The starting design is a 65-residue, three-helix minibinder that lies against a dienelactone hydrolase domain-containing protein from Bacteria candidate phyla. All structures and binding outcomes here come from computation, and none has been tested by experiment.

Target sequence: MEIATESLTLTTADGRIPCHLAQPAAGGQYPAVIVVMEAFGLNGHIRAVAERIAREGYVTLAPDLYARFGSPVVSYDEIPKAIEYMKKLDDAKVMAEVGARIEHLEGWPEVRAARIGITGFCMGGAVAFKSAAHHTVDLKAVVAFYGGASLAGDSALLARIKAPVLALWGEKDELIPLDQVQRVEQTMRRLGKTYESKVYAGAGHGFFCDERGSAKLAKPNRRPPWTPGPADRWFSKYLK

Starting design: SEEAFVKYLKRVQKKNPKLLKLLLKGFSKDINFFDKDGNFSEEIVKKHYDELVKYFEKFGVDPAQ

Here is the predicted structure of the unmutated complex.
Amino acid sequence: MEIATESLTLTTADGRIPCHLAQPAAGGQYPAVIVVMEAFGLNGHIRAVAERIAREGYVTLAPDLYARFGSPVVSYDEIPKAIEYMKKLDDAKVMAEVGARIEHLEGWPEVRAARIGITGFCMGGAVAFKSAAHHTVDLKAVVAFYGGASLAGDSALLARIKAPVLALWGEKDELIPLDQVQRVEQTMRRLGKTYESKVYAGAGHGFFCDERGSAKLAKPNRRPPWTPGPADRWFSKYLK
Amino acid sequence: SEEAFVKYLKRVQKKNPKLLKLLLKGFSKDINFFDKDGNFSEEIVKKHYDELVKYFEKFGVDPAQ
């Protein structure tokens, strides 16, 4: 569907946070999805992902988690620099930032307040997954890309999750071993959560991003599309 | 555990040694984790264990389990 985009700044207790907004151009009310960035900042890739989701009938909001650092955008060729910014992030402030975006979306007439989901990639995948344990009343669906395996060791936190979670992983991910993917799944099942996991054959870390050079898949030799796809179906099932 | 974390780092190195060097450089530009032969020091890794585990957890992995 046709979409409108806007760069805007949303004020929180911690300051002015730049965001990318993408939404259907047609009037009405839509579910919403928060899109959480990678360690490289709010860049063209993350904006494009937000726009693809919006074309499927969502209001999407991608916050700049690096706002307090001057909103840097780091090249995919400068991994150590991106990581220096990521290292500076405070988990409590990131969870508060997600909460502030939920509150903003809930106040917007074009958003169905009871239909807010979250997705994210790498660092943002972990943030999206963890947000389900912190914002249990407001978040209705989660899709985490190659992130969140670290939560397997915190079953008390995972036990708080009420939203359905879809986790998407690369078989050849250099950072996240498959036994950790299995451990997360085992923990979520033991806790009785609605949880699904998909491992993409031949995919490395960051497989949803063509710009990282790790996006190749065994079949096809490209990143998976958002639509049709498991992430799009998940949000359709639980948000629409 | 420190033992599980060392095994995790060895796995990352085996799969992509250049990536491990970049990740540890991103952790600290002042700490030399590698000897002249390209082997990382388990002693230095264990010295910084708590900080390194928190650092890798931001990538969405549980490196010490």
């Amino acid at each position: 569907m046709e979409i409108a985009t806007e760069s805007l700044t949303l004020t929180t207790a911690d300051g002015r946070i730049p965001c990318h907004l993408a939404q259907p151009a047609a009037g009405g009310q839509y579910p919403a999805v928060i899109v959480v960035m990678e360690a490289f900042g709010l860049n063209g890739h993350i904006r494009a992902v937000a726009e693809r989701i919006a074309r499927e009938g969502y209001v999407t909001l991608a916050p700049d988690l690096y706002a307090r650092f001057g909103s840097p955008v780091v090249s995919y060729d400068e991994i150590p620099k991106a990581i220096e910014y990521m290292k500076k992030l405070d988990d409590a402030k990131v969870m508060a930032e997600v909460g502030a975006r939920i509150e903003h979306l809930e106040g917007w007439p074009e958003v169905r307040a009871a239909r807010i989901g979250i997705t994210g990639f790498c660092m943002g995948g972990a943030v999206a997954f963890k947000s389900a344990a912190h914002h249990t009343v407001d978040l209705k669906a989660v899709v985490a890309f190659y992130g969140g395996a670290s939560l397997a060791g915190d079953s008390a936190l995972l036990a708080r999750i009420k939203a359905p979670v879809l986790a998407l992983w690369g078989e050849k991910d250099e950072l996240i071993p498959l036994d950790q993917v299995q451990r997360v799944e085992q923990t979520m099942r033991r806790l009785g959560k609605t949880y699904e996991s998909k491992v993409y054959a031949g995919a490395g870390h960051g497989f949803f991003c063509d710009e990282r050079g790790s996006a190749k898949l065994a079949k096809p030799n490209r990143r998976p599309p958002w639509t049709p796809g498991p992430a799009d179906r998940w949000f359709s099932k639980y948000l629409k | 555990s420190e033992e599980a974390f060392v095994k995790y780092l060895k796995r990352v190195q085996k799969k992509n040694p250049k990536l491990l060097k970049l990740l540890l450089k991103g952790f600290s530009k002042d700490i030399n984790f590698f000897d002249k032969d390209g082997n990382f020091s388990e002693e230095i890794v264990k010295k910084h264990y708590d900080e390194l585990v928190k650092y890798f957890e931001k990538f969405g992995v549980d490196p010490a389990q």

The binder's first helix runs along the target loop from D173 to P177, while its second and third helices meet the target helix spanning I79 to K87. Its tail hydrogen-bonds to target G148, A149, S150 and Q180. Each candidate is compared with the working design, the best so far.

The first candidate changes F to W at position 27, K to Q at 58 and D to S at 62. Binder F27 touches target K87, and D62 meets S150 and Q180. K58 lies against M86 and K87, bonds to the L89 backbone and forms a salt bridge with D91. Predicted binding is essentially unchanged, and the starting design stays. W27 preserves the K87 contacts, S62 keeps the backbone bond to Q180, and Q58 engages only M86, suggesting that the salt bridge is dispensable.

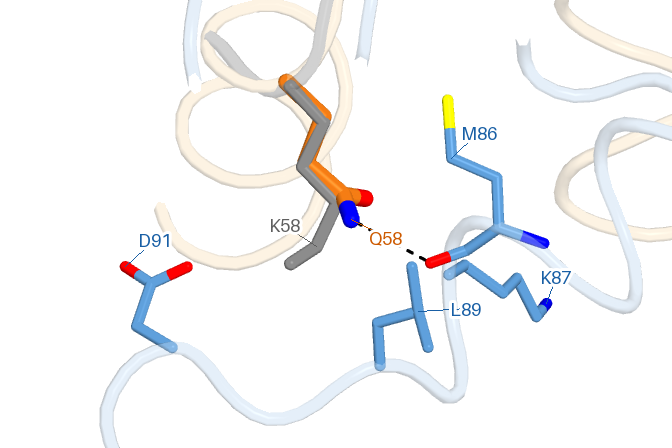
K to Q at position 58 near target M86, K87, L89 and D91, with the old side chain gray, the new one orange and target residues blue. The close-ups each come from a single predicted structure, whose polar contacts are dashed; a bond that most other predictions lack is treated as absent in the text.

The next substitution, K to M at position 58, addresses the same lysine alone. It ranks higher and becomes the working design. M58 gives up the L89 and D91 bonds but still rests on M86 and K87, and binder G26 gains a backbone bond to K87. Methionine probably suits these largely hydrocarbon side chains without the cost of shielding a charge from water.

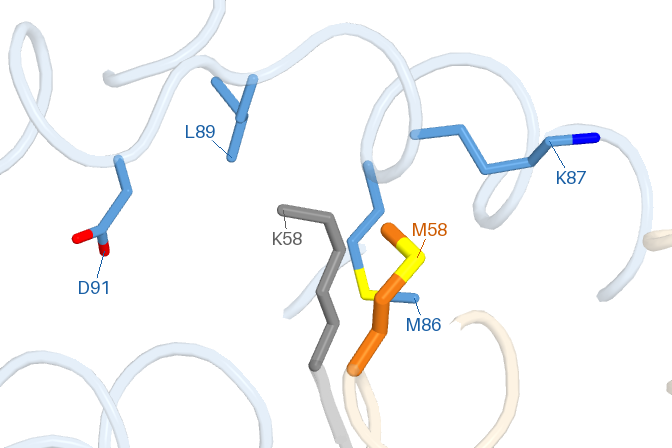
K to M at position 58 beside target M86, K87, L89 and D91.

Binder R11, in the first helix, bonds to the backbone of target D173 and E174 and leans on P177. With R to V at position 11, predicted binding is reduced. Valine makes no lasting contact, although binder K15 picks up the D173 backbone. The loop appears to need arginine's reach and hydrogen-bond donors.

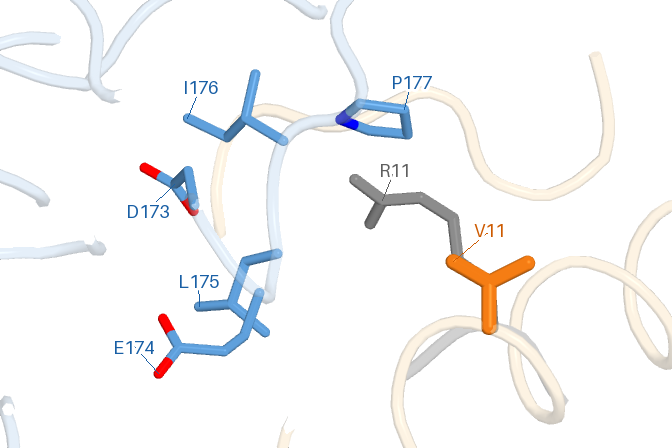
R to V at position 11 facing target D173 to P177.

Another candidate combines N to H at position 16, L to Y at 22 and F to Y at 27. Binder N16 grazes target E174, L22 covers I79 and P80, and F27 bonds to K87 through its backbone. The combination ranks lower. H16 reaches K216 and L217, and both tyrosines keep their predecessors' partners, but binder K25 leaves P80. No single substitution can be blamed.

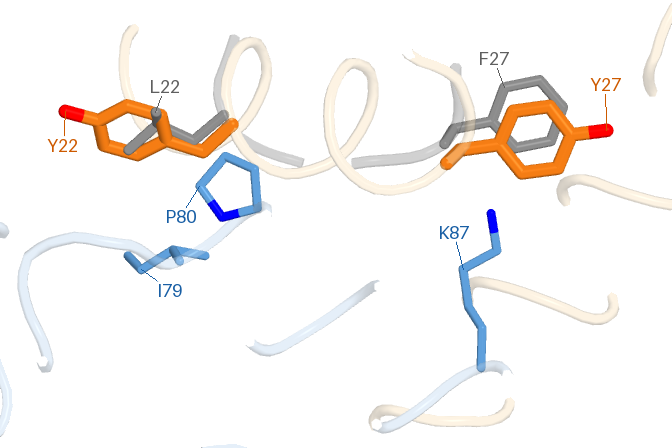
L to Y at position 22 and F to Y at 27, with target I79, P80 and K87.

R to K at position 11, K to Y at 15 and D to E at 62 come next. Binder R11 and K15 both meet target E174, while D62 touches S150 and bonds to Q180. This candidate falls far behind in the prediction. Its placement on the target is too uncertain to interpret, though losing the arginine may contribute.

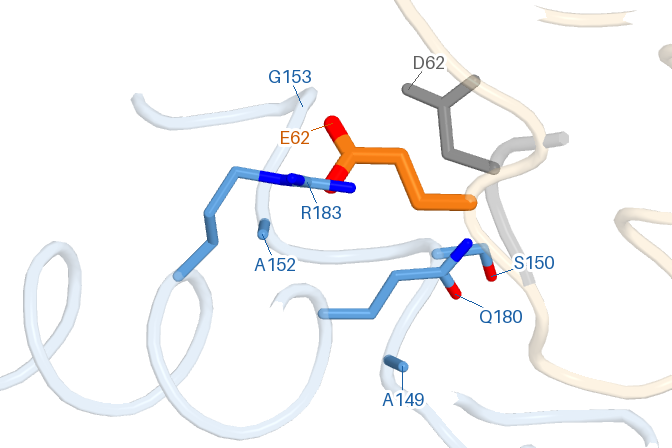
D to E at position 62 near target S150, Q180 and R183.

Tested alone, D to E at position 62 lengthens the acidic side chain lying against target S150. The modelled interaction gets weaker. E62 keeps the Q180 bond and adds a G153 backbone bond and a salt bridge with R183, but it leaves S150, and binder L22 loses I79. Reaching the new partners may shift the binder unfavorably.

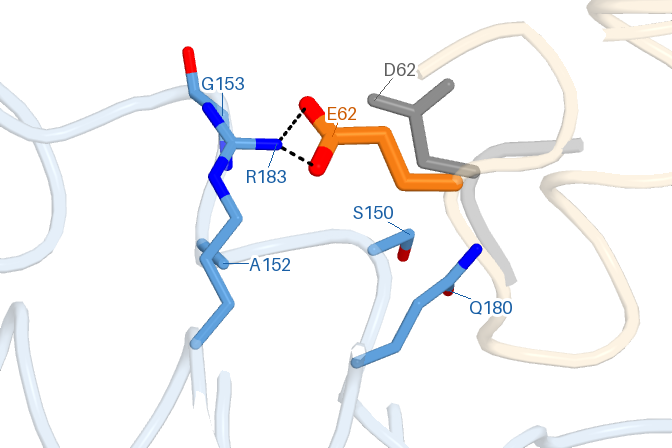
D to E at position 62 among target S150, G153, Q180 and R183.

R to M at position 11 is then paired with G to M at 26, replacing the arginine on the target's D173 loop and the glycine bonded to K87. Predicted binding is sharply reduced. M11 retains only P177. M26 touches P80, I83 and E84, but binder L19, K25 and F27 lose contacts. Missing hydrogen bonds and added bulk could both be responsible.

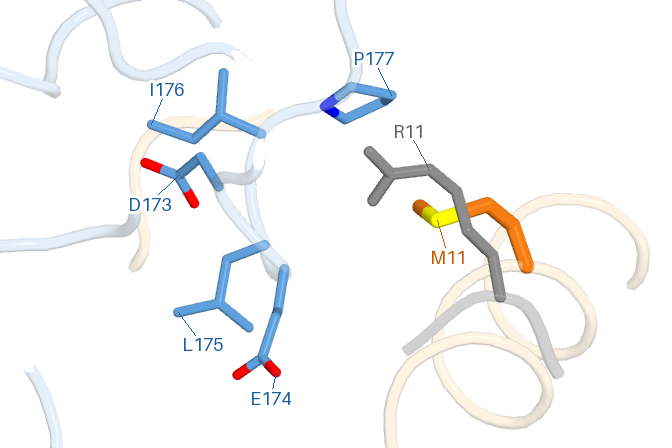
R to M at position 11 alongside target D173 to P177.

Binder L23, in the second helix, only brushes target I79, I83 and L175. The substitution L to E at position 23 ranks far worse and yields no reliable binding arrangement. A charge is probably costly in these nonpolar surroundings, and the leucine may also support the binder's own fold.

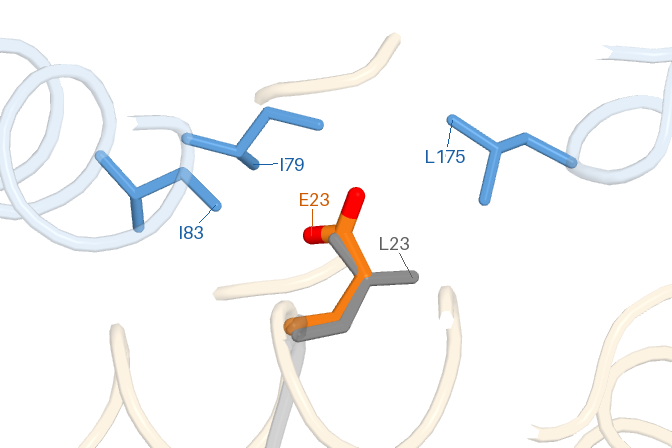
L to E at position 23 near target I79, I83 and L175.

N to Y at position 16 and Q to Y at 65 replace loop residues in slight contact with target E174 and R183, respectively. The modelled interaction becomes much weaker. Each tyrosine settles against that same neighbor, and binder R11 gains a salt bridge with D179. However, R11 loses D173 and binder Y8 no longer rests on L175 and P177, so the rings may unseat the first helix.

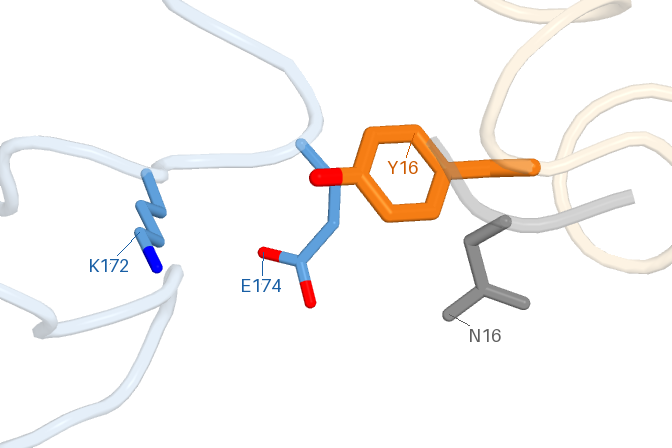
N to Y at position 16 beside target K172 and E174.

The following candidate makes L to D at position 22, E to R at 57 and F to L at 59. Binder L22 contacts target I79 and P80, E57 skims S150, and F59 lies across I83, M86 and L175. It comes out far ahead in the prediction, and all three substitutions enter the working design. D22 keeps the same partners, R57 meets S150 with both close contact and a backbone bond, and L59 touches just I83. A closer fit at S150 may help, but the contacts do not reveal which change matters.

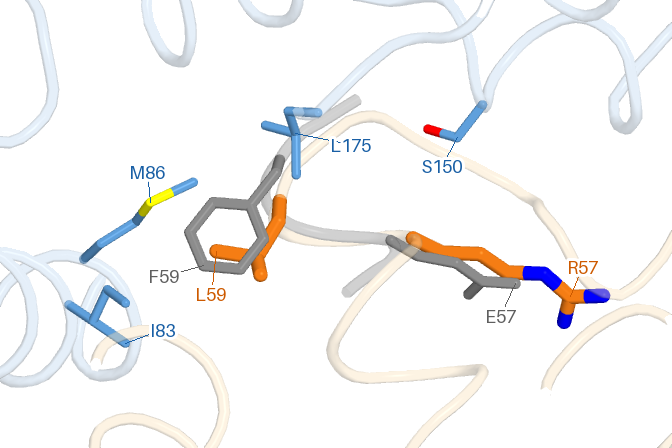
F to L at position 59 and E to R at 57, with target I83, M86, S150 and L175.

E to K at position 2, which has no stable target contact, accompanies M to K at 58, which sits on target M86 and K87. The pair ranks lower. K2 stays clear of the target and K58 restores the L89 and D91 bonds, while binder G26, R57 and L59 lose contacts and L19, L23 and F27 gain others. This fits the earlier preference for methionine, although position 2 could contribute.

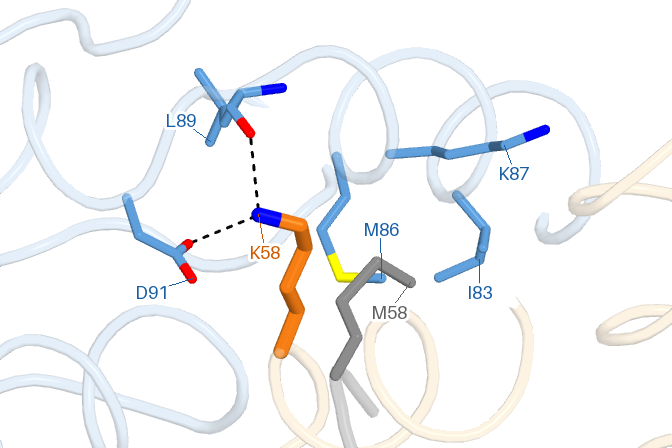
M to K at position 58 near target M86, K87, L89 and D91.

In the tail, binder G60 pairs backbone to backbone with target A149 and S150. G to A at position 60 reduces predicted binding. Only the S150 pairing survives, and binder R57 no longer lies snugly against that serine. Even a methyl group seems to hinder this close approach.

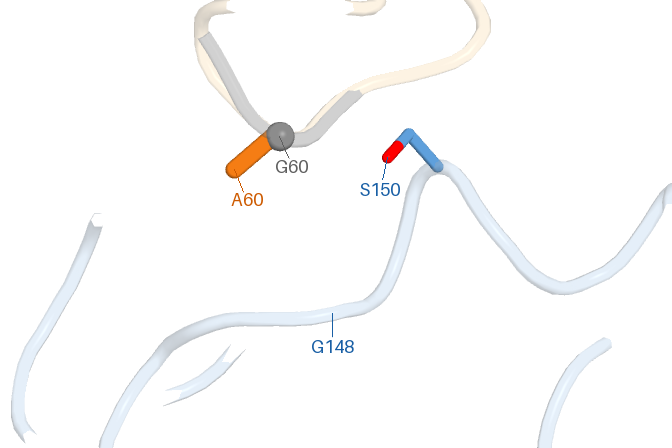
G to A at position 60 next to target G148 and S150.

F to V at position 27 and Y to M at 55 replace two aromatic residues: F27 bonds to target K87 through its backbone, and Y55 contacts I83 and K87. Predicted binding is improved, and both substitutions are carried forward. V27 keeps its bond and M55 keeps I83. Binder G26 loses its K87 bond, but L19 gains L175 and L23 gains I79 and I83. Together, the smaller side chains may let the second helix sit closer.

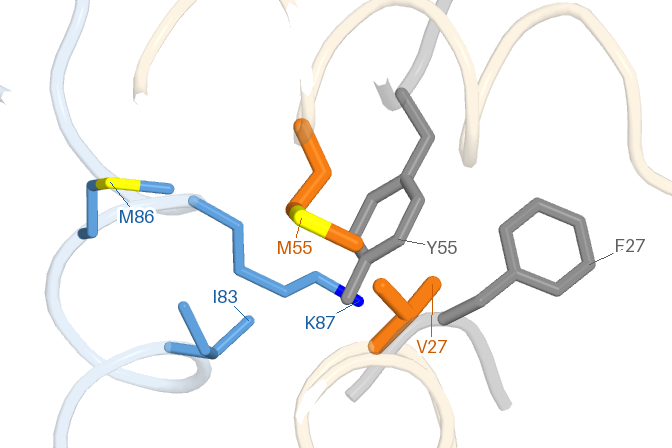
Y to M at position 55 and F to V at 27, with target I83, M86 and K87.

Binder Y8 bonds to the target L175 backbone and rests on L175 and P177, while D22 touches I79 and P80. Y to M at position 8 with D to H at 22 comes out behind in the prediction. H22 keeps both partners, but M8 has no persistent contact, and binder R11 and L23 lose E174 and I79, respectively. The missing tyrosine is the likelier cause, though it is not isolated.

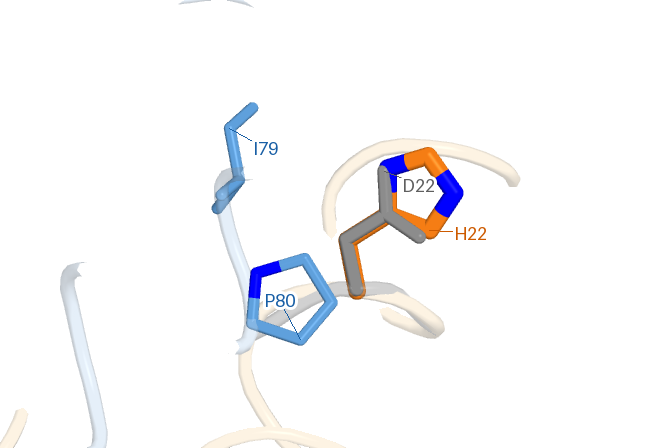
D to H at position 22 against target I79 and P80.

L to P at position 19 replaces a second-helix leucine that contacts target L175. The modelled interaction weakens. P19 touches L217 instead, and although binder L23 gains L175 and R11 gains D179, Y8 loses P177, R11 loses E174 and L23 loses I79. Proline's rigid ring may distort the helix and displace its neighbors.

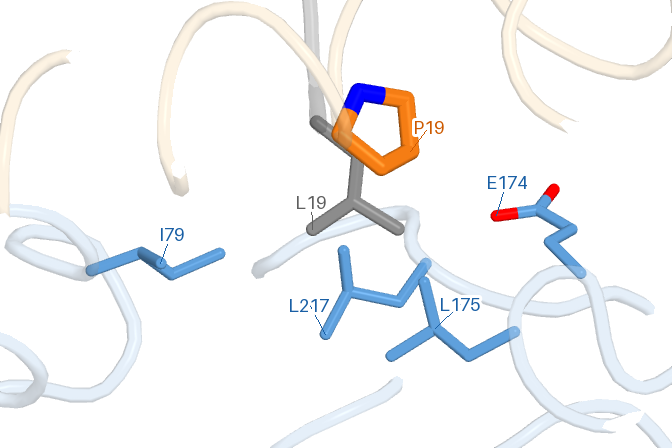
L to P at position 19 among target I79, E174, L175 and L217.

The best design overall therefore carries D22, V27, M55, R57, M58 and L59. It ranks far better than the start, and its interface is predicted with confidence.

Final design: SEEAFVKYLKRVQKKNPKLLKDLLKGVSKDINFFDKDGNFSEEIVKKHYDELVKMFRMLGVDPAQ

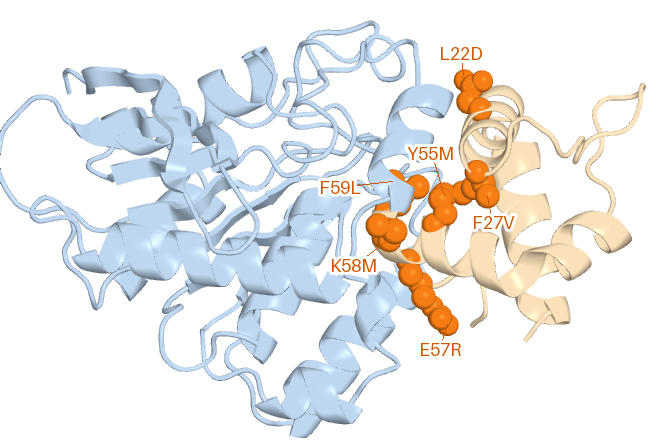
The final complex, with the target pale blue, the binder pale orange and side chains that differ from the start as orange spheres.

At the target's D173 to P177 loop, the predictions favor long side chains that can bond to the backbone: arginine at binder position 11 and, less certainly, tyrosine at 8. Over target I79, I83, M86 and L175, they favor nonaromatic hydrophobic residues, with leucine at binder positions 19 and 23, methionine at 58 and, on evidence from combined substitutions, M55 and L59. Binder D22, V27 and R57 likewise have only joint support. The tail does best in the models with glycine at 60 against target A149 and S150, V61 left on L175 and I176, and a short residue at 62. They disfavor a charge at 23, proline at 19 and tyrosines at 16 and 65 together, and an added salt bridge is no guarantee of stronger predicted binding.